# Designing a nanobody against a peptidase domain protein

The target is Peptidase S24/S26A/S26B/S26C domain-containing protein.

Target sequence: MGWATGYITKLRAGQVVSFRPRGNSMSPRIESGQLCTVEPVDPRDIRPGDIVLCKVRGTEYLHFVKSVQDGRFQIGNNRGHINGWVGQNAIFGRLVRVEA

Starting nanobody, numbered sequentially along the chain: QVQLVESGGGSAQPGGSLRLSCAVSGSLPRIYSVGWFRQAPGKQRELVARIWARYGSTNYADSVKGRFTISRDNGWNTVYLQSNSLKPEDSAVYYCNVLQRGNTSGSFSPYWGQGTQVTVSS

In silico complex, binder last:
Amino acid sequence: MGWATGYITKLRAGQVVSFRPRGNSMSPRIESGQLCTVEPVDPRDIRPGDIVLCKVRGTEYLHFVKSVQDGRFQIGNNRGHINGWVGQNAIFGRLVRVEA
Amino acid sequence: QVQLVESGGGSAQPGGSLRLSCAVSGSLPRIYSVGWFRQAPGKQRELVARIWARYGSTNYADSVKGRFTISRDNGWNTVYLQSNSLKPEDSAVYYCNVLQRGNTSGSFSPYWGQGTQVTVSS
């Protein structure tokens, strides 16, 4: 279905996942093709500046948390674009490592 | 080692209630989350409800929100799922899950029970 559907299923089950996303929207924080490792995360541990695997209006992103307010999370890329606000159920994991 | 044993499953009429329990035996340090998953025939296992250990935050599948409540005792020895306003679509094998954080970043160990059947008549 979406590019991250399989990873989301694994994260919900408590598995750590690794994958190589493509694109420039998170450059230079994440360059296209770098190996990203994402782990399950308690939503209350999420802070602005974290990068999360999430879903915003049906589209899957590995993007910044820009703001946290009243248990909701503003999602955006590294180019100033805001994807929107989501609740805790739309965040599936947090980026913990980026490798070549 | 750690064993998870579910109980409280069975048959219910639509609109009825069941209370599922999961007994956690053994010593289990670094619990990160506890939760309930379910799997109906021909479908993938899905998250139903989860409690995160550090702050007690809960997550619910949209399909059960407002009808199901996850809880646990103070010692994390028992995890419960109060399942109200049951629908035929809730029929599934329900599995208890415990997620243990490992000693290194990115290391987690999931533990699963054997499951308990919930059947809601149509």
């Amino acid at each position: 279905m979406g590019w991250a559907t399989g990873y989301i299923t694994k994260l919900r089950a408590g598995q750590v996942v690794s994958f190589r996303p493509r694109g420039n929207s998170m450059s230079p924080r994440i360059e296209s093709g770098q190996l990203c490792t994402v782990e399950p995360v308690d939503p209350r541990d999420i802070r602005p500046g974290d990068i999360v695997l999430c879903k915003v209006r049906g589209t899957e992103y590995l993007h910044f948390v820009k703001s946290v307010q009243d248990g909701r999370f503003q999602i955006g890329n590294n180019r100033g674009h805001i994807n929107g606000w989501v609740g805790q159920n739309a965040i599936f994991g947090r980026l913990v490592r980026v490798e070549a | 080692q750690v064993q998870l044993v579910e109980s409280g499953g069975g048959s219910a009429q639509p609109g009825g209630s069941l209370r599922l329990s999961c007994a956690v035996s053994g010593s289990l340090p670094r619990i990160y989350s506890v939760g309930w998953f379910r799997q109906a025939p021909g479908k993938q296992r899905e998250l139903v409800a989860r409690i995160w250990a550090r702050y007690g935050s809960t997550n619910y599948a949209d399909s059960v929100k407002g009808r199901f409540t996850i809880s646990r005792d103070n010692g994390w020895n028992t995890v419960y799922l109060q399942s109200n306003s049951l629908k035929p679509e809730d029929s599934a094998v329900y599995y208890c899950n415990v997620l243990q954080r490992g000693n290194t970043s990115g290391s987690f160990s999931p533990y699963w029970g054997q499951g308990t059947q919930v059947t809601v008549s149509s």

All structures and binding effects here are model predictions, so experiments might show something different.

## The CDR2 and CDR3 loops

Design 1, p.Ser57Thr + p.Ser105Pro, scores above the starting nanobody. In CDR2, Ser57 hydrogen-bonds to target Arg44, whereas threonine, with its extra methyl group, packs against that residue. In CDR3, position 105 only skims the target before and after, though proline may stiffen the loop. Neither edit can be credited alone. Both enter the template, the best design so far, on which each new design is built.

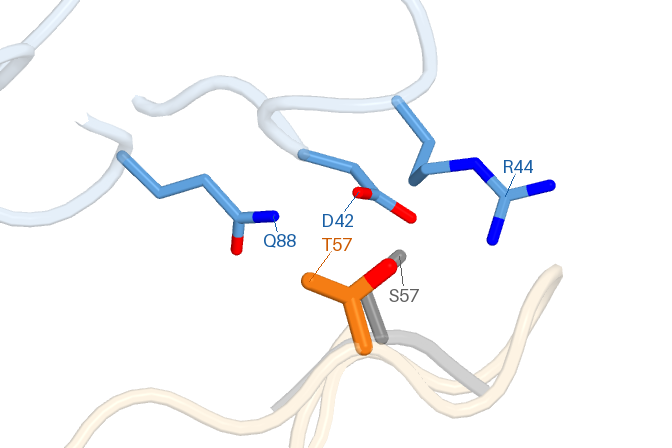
The p.Ser57Thr edit near target Asp42, Arg44 and Gln88, with the old side chain gray, the new one orange and target residues blue. Dashes in these pictures mark polar contacts in a single prediction; the text follows the consensus of the predictions, so the two can differ.

Design 2 makes p.Leu99Val in CDR3, and the predicted effect is positive. Leucine lies against target Gly14 and Pro40. The shorter valine keeps only Gly14, while binder Tyr32 now packs against Pro40, so the smaller side chain may let its neighbor settle onto the target. Val99 joins the template.

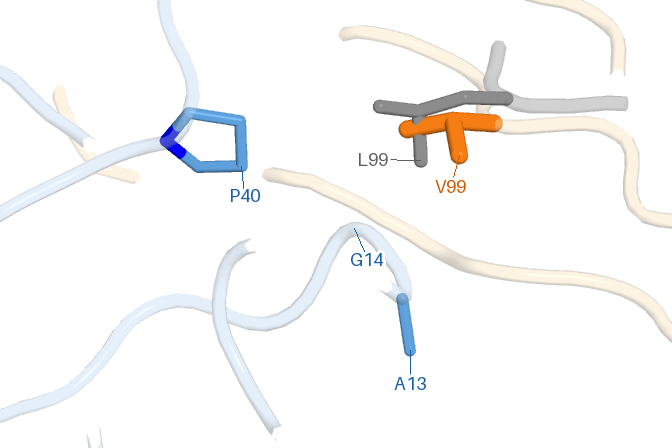
The p.Leu99Val edit beside target Ala13, Gly14 and Pro40.

Design 3, p.Arg54Leu in CDR2, scores far below the template. Arginine forms a salt bridge with target Asp45, which leucine hardly reaches, and a new hydrogen bond from binder Thr57 to target Asp42 does not compensate. The cost could come from losing the charge pair or from placing a hydrophobic group beside acidic residues. Arg54 stays.

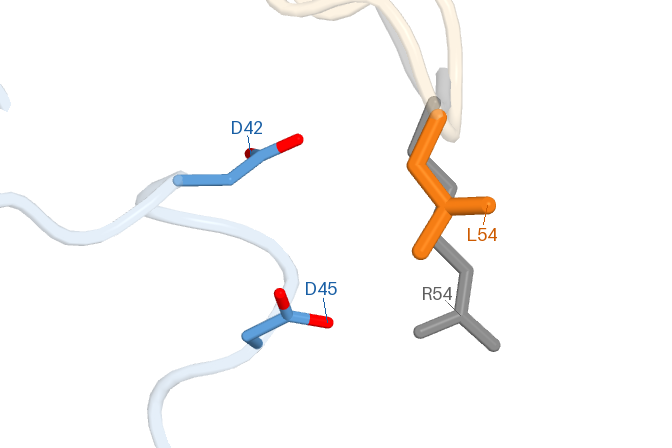
The p.Arg54Leu edit with target Asp42 and Asp45.

Design 4 combines p.Arg50Gln + p.Phe108Tyr and is predicted to be very harmful. In CDR2, glutamine loses the hydrogen bond that Arg50 donates to the backbone of target Arg12. In CDR3, tyrosine covers target Val16, Glu39 and Pro40 just as phenylalanine does. However, binder Tyr32 comes away from target Pro40 and Val41, and binder Gly106 loses its backbone hydrogen bond to target Glu39. Either edit could be responsible, and both are dropped.

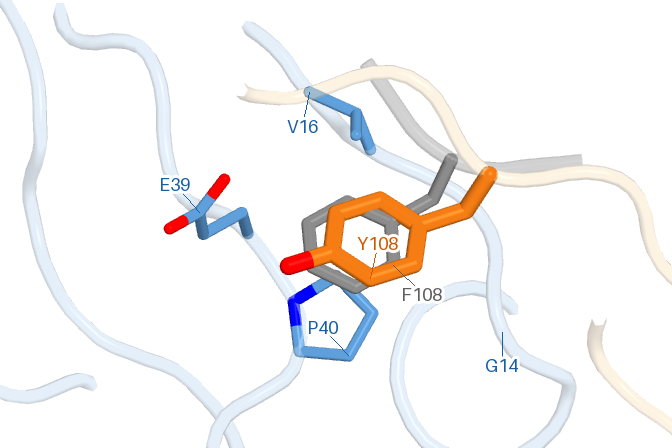
The p.Phe108Tyr edit among target Gly14, Val16, Glu39 and Pro40.

## Aromatic rings along target Pro40 to Pro43

In design 5, the CDR1 edit p.Tyr32Phe is predicted to be helpful. Removing the hydroxyl removes a hydrogen bond to the backbone of target Asp42, but the ring now packs against that residue as well as Pro40 and Val41. Binder Tyr55 also gains contact with Asp42, while binder Trp52 leaves Val41. A buried hydroxyl must shed its water, and this one may not repay that cost. Phe32 is carried forward.

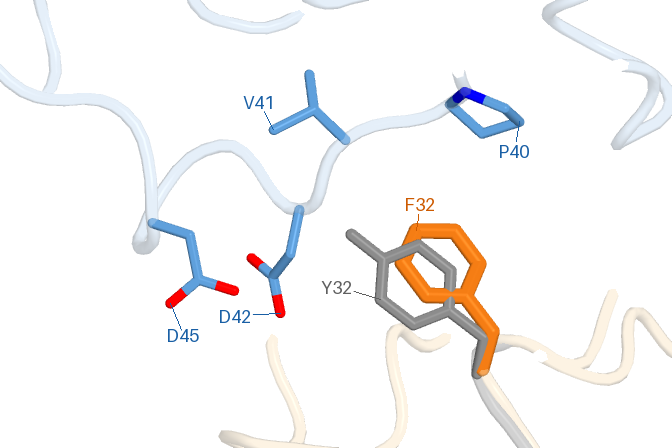
The p.Tyr32Phe edit alongside target Pro40, Val41, Asp42 and Asp45.

Design 6, p.Trp52Phe in CDR2, scores about level with the template. Either ring rests on target Asp42 and Pro43, although binder Arg50 loses its packing against target Arg12. The smaller aromatic seems sufficient for this surface, but it brings no clear gain and Trp52 remains.

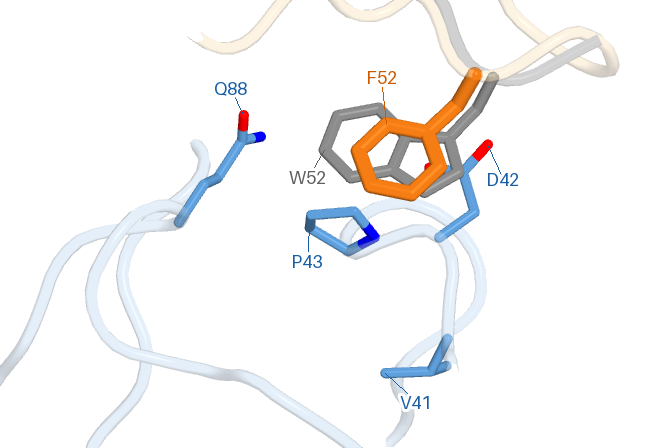
The p.Trp52Phe edit with target Val41, Asp42, Pro43 and Gln88.

## The rim of the interface

Design 7 introduces p.Ser109Ala in CDR3, with an essentially neutral predicted effect. Serine has no lasting contact with the target, and alanine only grazes target Gly14, so the hydroxyl appears dispensable. Binder Asn97 gains a hydrogen bond to the backbone of target Ala13, without evident benefit. The template is unchanged.

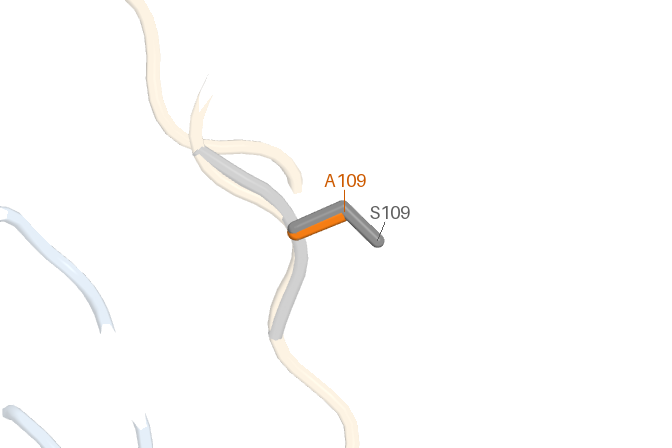
The p.Ser109Ala edit, with no target residue near enough to draw.

The CDR1 edit of design 8, p.Arg30Gly, is predicted to be harmless. Neither residue engages the target steadily, which probably explains why a long, charged side chain can be removed with so little effect. The bond from binder Asn97 to target Ala13 appears here too. The edit is not kept.

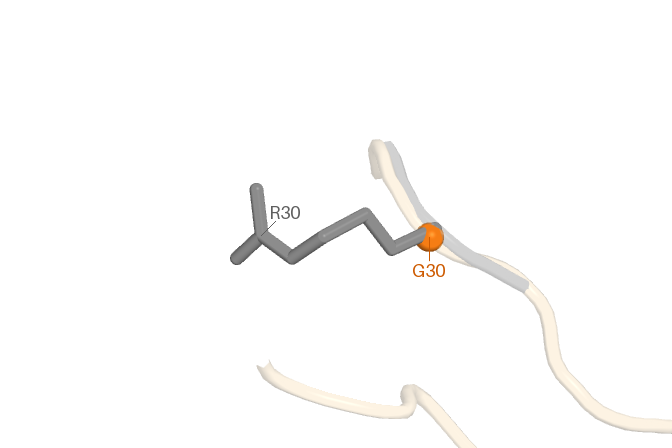
The p.Arg30Gly edit, too far from the target for any of its residues to be shown.

## CDR3 against the target's strands and the turn at Gly14

Design 9, p.Gly106Ile, scores about the same as the template. Glycine's backbone hydrogen bond to target Glu39 gives way to hydrophobic packing against target Val16 and Val96. Elsewhere, binder Thr57 and Tyr60 gain contacts, while Phe32, Pro105 and Pro110 lose some. The gains and losses seem to cancel, and Gly106 is retained.

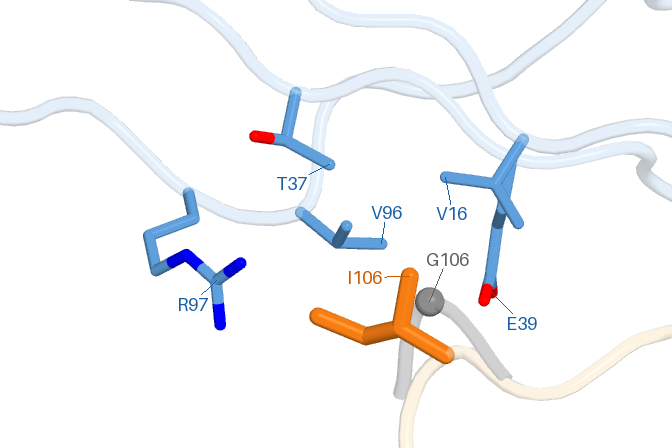
The p.Gly106Ile edit near target Val16, Thr37, Glu39, Val96 and Arg97.

For design 10, p.Val99Ala, the predicted effect is negligible. Valine sits against target Gly14, whereas alanine only brushes Ala13 and Gly14. Other binder residues may make up the difference: Arg101 forms a salt bridge with target Glu39, Asn97 bonds to the Ala13 backbone, and Pro110 moves from Gly14 to target Gln15. Position 99 apparently needs little bulk, though valine stays.

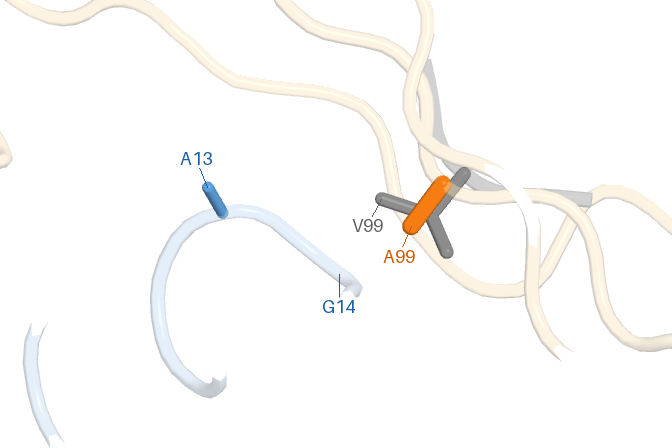
The p.Val99Ala edit next to target Ala13 and Gly14.

Design 11 carries p.Asn97Gln and scores below the template. Asparagine only just reaches target Ala13, and the longer glutamine hydrogen-bonds to its backbone. Yet packing is lost between binder Arg50 and target Arg12, and between binder Pro105 and target Val96. The extra length may make its bond at the expense of the surrounding fit. Asn97 is kept.

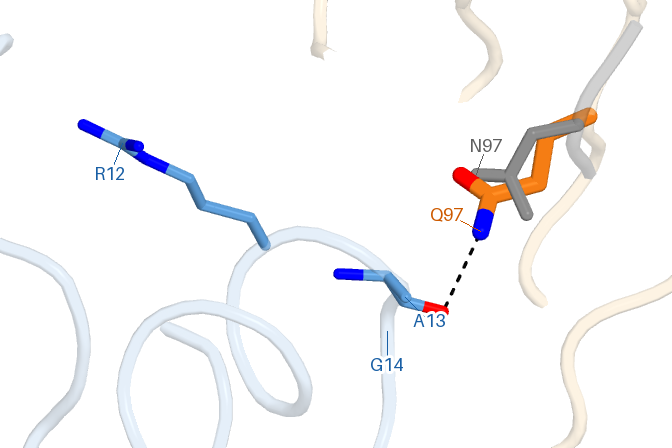
The p.Asn97Gln edit facing target Arg12, Ala13 and Gly14.

## The surfaces around target Arg12, Pro40 and Asp45

Design 12, p.Arg50Phe + p.Tyr55Met in CDR2, has a strongly negative predicted effect. Phe50 still lies against target Arg12 but cannot hydrogen-bond to its backbone. Tyr55 covers target Asp42, Arg44 and Asp45 and hydrogen-bonds to Asp45, whereas methionine lacks that bond and rests on Pro43, Arg44 and Gln88. The whole nanobody shifts, and binder Asn59 loses its hydrogen bond to target Asn89. The original polar groups may help hold the binder in register, but their roles cannot be separated here. Neither edit is adopted.

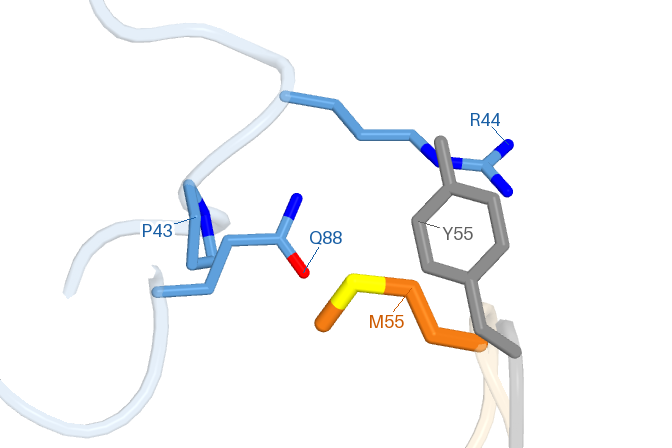
The p.Tyr55Met edit near target Pro43, Arg44 and Gln88, with the old binder laid onto the new pose.

In design 13, p.Phe108Leu in CDR3 is predicted to be severely harmful. Leucine keeps contact with target Val16 and Pro40 but loses Glu39. Binder Phe32 also leaves target Val41 and Asp42, and binder Tyr55 leaves Asp42, although Trp52 and Thr57 find new contacts. Hydrophobicity alone seems insufficient: the broad, flat ring probably helps seat the other loops. The template keeps Phe108.

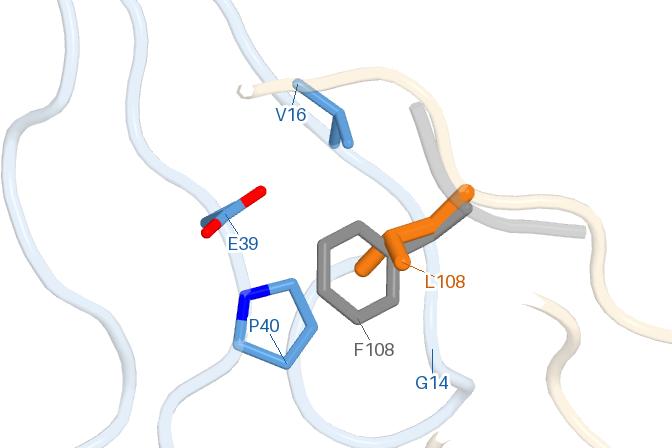
The p.Phe108Leu edit with target Gly14, Val16, Glu39 and Pro40.

With p.Arg50Tyr alone, design 14 scores below the template. Arginine both packs against target Arg12 and hydrogen-bonds to its backbone, while tyrosine makes only glancing contact with Arg12 and Gly14. Glutamine and phenylalanine also lose this bond, which suggests that it takes a long, flexible donor to reach the backbone carbonyl. Arg50 remains.

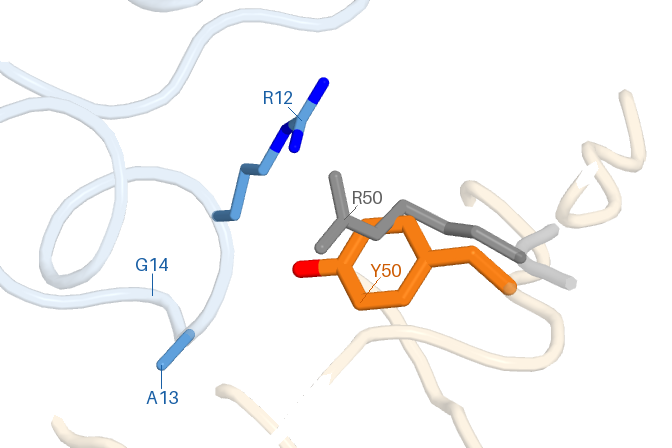
The p.Arg50Tyr edit beside target Arg12, Ala13 and Gly14.

Design 15 pairs p.Arg54Gln + p.Tyr55Leu, and the predicted effect is negative. Neutral glutamine cannot form the salt bridge to target Asp45. Leucine keeps tyrosine's packing against target Arg44 but none of its hold on Asp42 or Asp45. Binder Thr57 gains a hydrogen bond to Arg44, and binder Arg50 loses packing against target Arg12. Letting go of the acidic patch is a plausible cause, though each edit's share is unknown. Both are discarded.

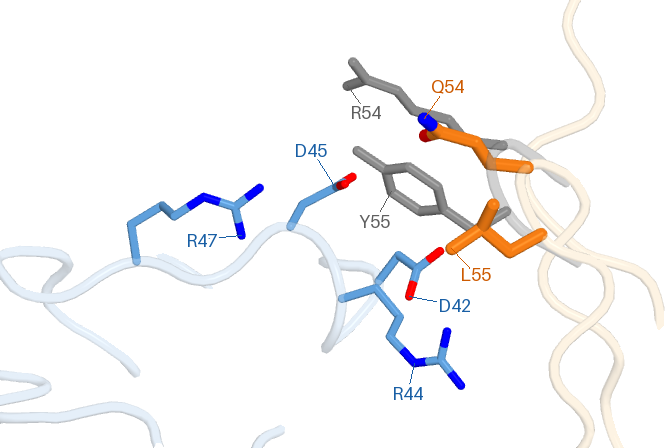
The p.Arg54Gln + p.Tyr55Leu edits near target Asp42, Arg44, Asp45 and Arg47.

Design 16, p.Arg54Thr, is predicted to be harmless. The salt bridge to target Asp45 disappears and threonine scarcely meets target Asp42, so the charge pair is not essential in this template. Leucine's large penalty in design 3 may therefore reflect hydrophobic bulk beside the aspartates, where a small polar residue is tolerated, although that design also had Tyr32. The result also casts suspicion on p.Tyr55Leu in design 15, without isolating it. Arg54 stays in the template.

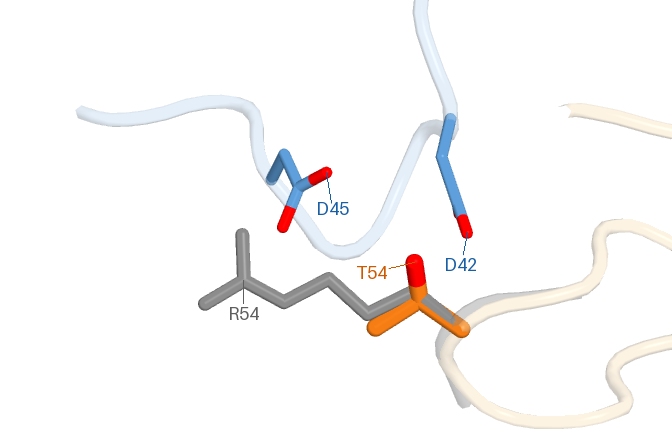
The p.Arg54Thr edit opposite target Asp42 and Asp45.

## CDR3 over target Gly14

Design 17 makes p.Pro110Gln and scores below the template. Proline rests on target Gly14, whereas glutamine only skirts Ala13, Gly14 and Gln15, and binder Pro105 loses contact with target Val96. Proline's compact ring probably suits the exposed backbone of a glycine while also restraining the shape of CDR3. Pro110 is retained.

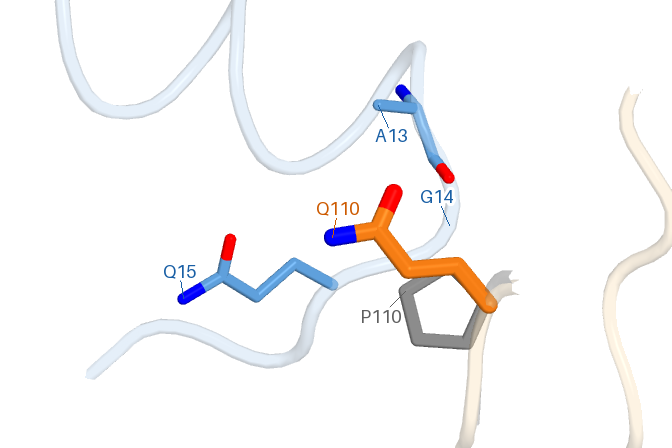
The p.Pro110Gln edit by target Ala13, Gly14 and Gln15.

## The whole interface

The best design overall is design 5, which carries p.Tyr32Phe + p.Ser57Thr + p.Leu99Val + p.Ser105Pro. It scores far above the starting nanobody, and its interface is predicted with confidence.

Final sequence: QVQLVESGGGSAQPGGSLRLSCAVSGSLPRIFSVGWFRQAPGKQRELVARIWARYGTTNYADSVKGRFTISRDNGWNTVYLQSNSLKPEDSAVYYCNVVQRGNTPGSFSPYWGQGTQVTVSS

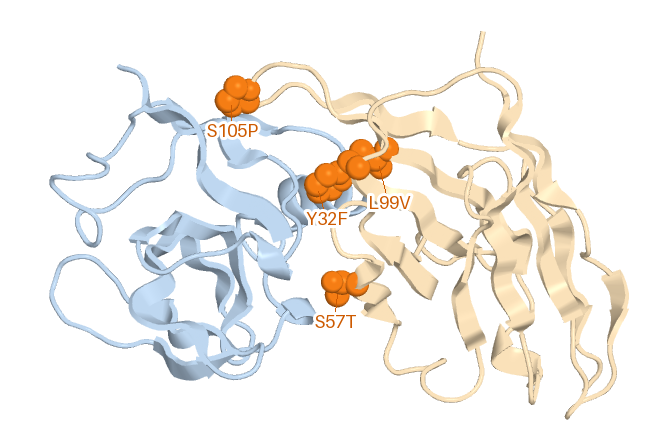
The final complex, with the target pale blue, the binder pale orange and side chains that differ from the start as orange spheres.

The predictions favor a binder that covers the target's Glu39 to Asp45 stretch with aromatic rings. On the binder, phenylalanine is preferred to tyrosine at 32 and strongly preferred to leucine at 108, while either tryptophan or phenylalanine serves at 52. Polar contacts flank this core: binder Arg50 reaches the backbone of target Arg12, and binder Tyr55 bonds to target Asp45, though the evidence for Tyr55 comes only from paired edits. Binder Asn59 and the framework residues Phe37 and Trp112 also contact the target but remain untested.

Near target Ala13 and Gly14, the predictions favor compact binder residues: asparagine at 97, valine or alanine at 99, and proline at 110. Thr57 and Pro105 are favored as a pair. Position 54 accepts arginine or threonine, and positions 30, 106 and 109 tolerate the replacements tried.

The choices predicted to weaken binding are leucine at 54 or 108, glutamine at 97 or 110, and giving up Arg50 for a residue that cannot bond to the target backbone. An added hydrogen bond is no guarantee of a gain here, so the predictions favor preserving the packing around it.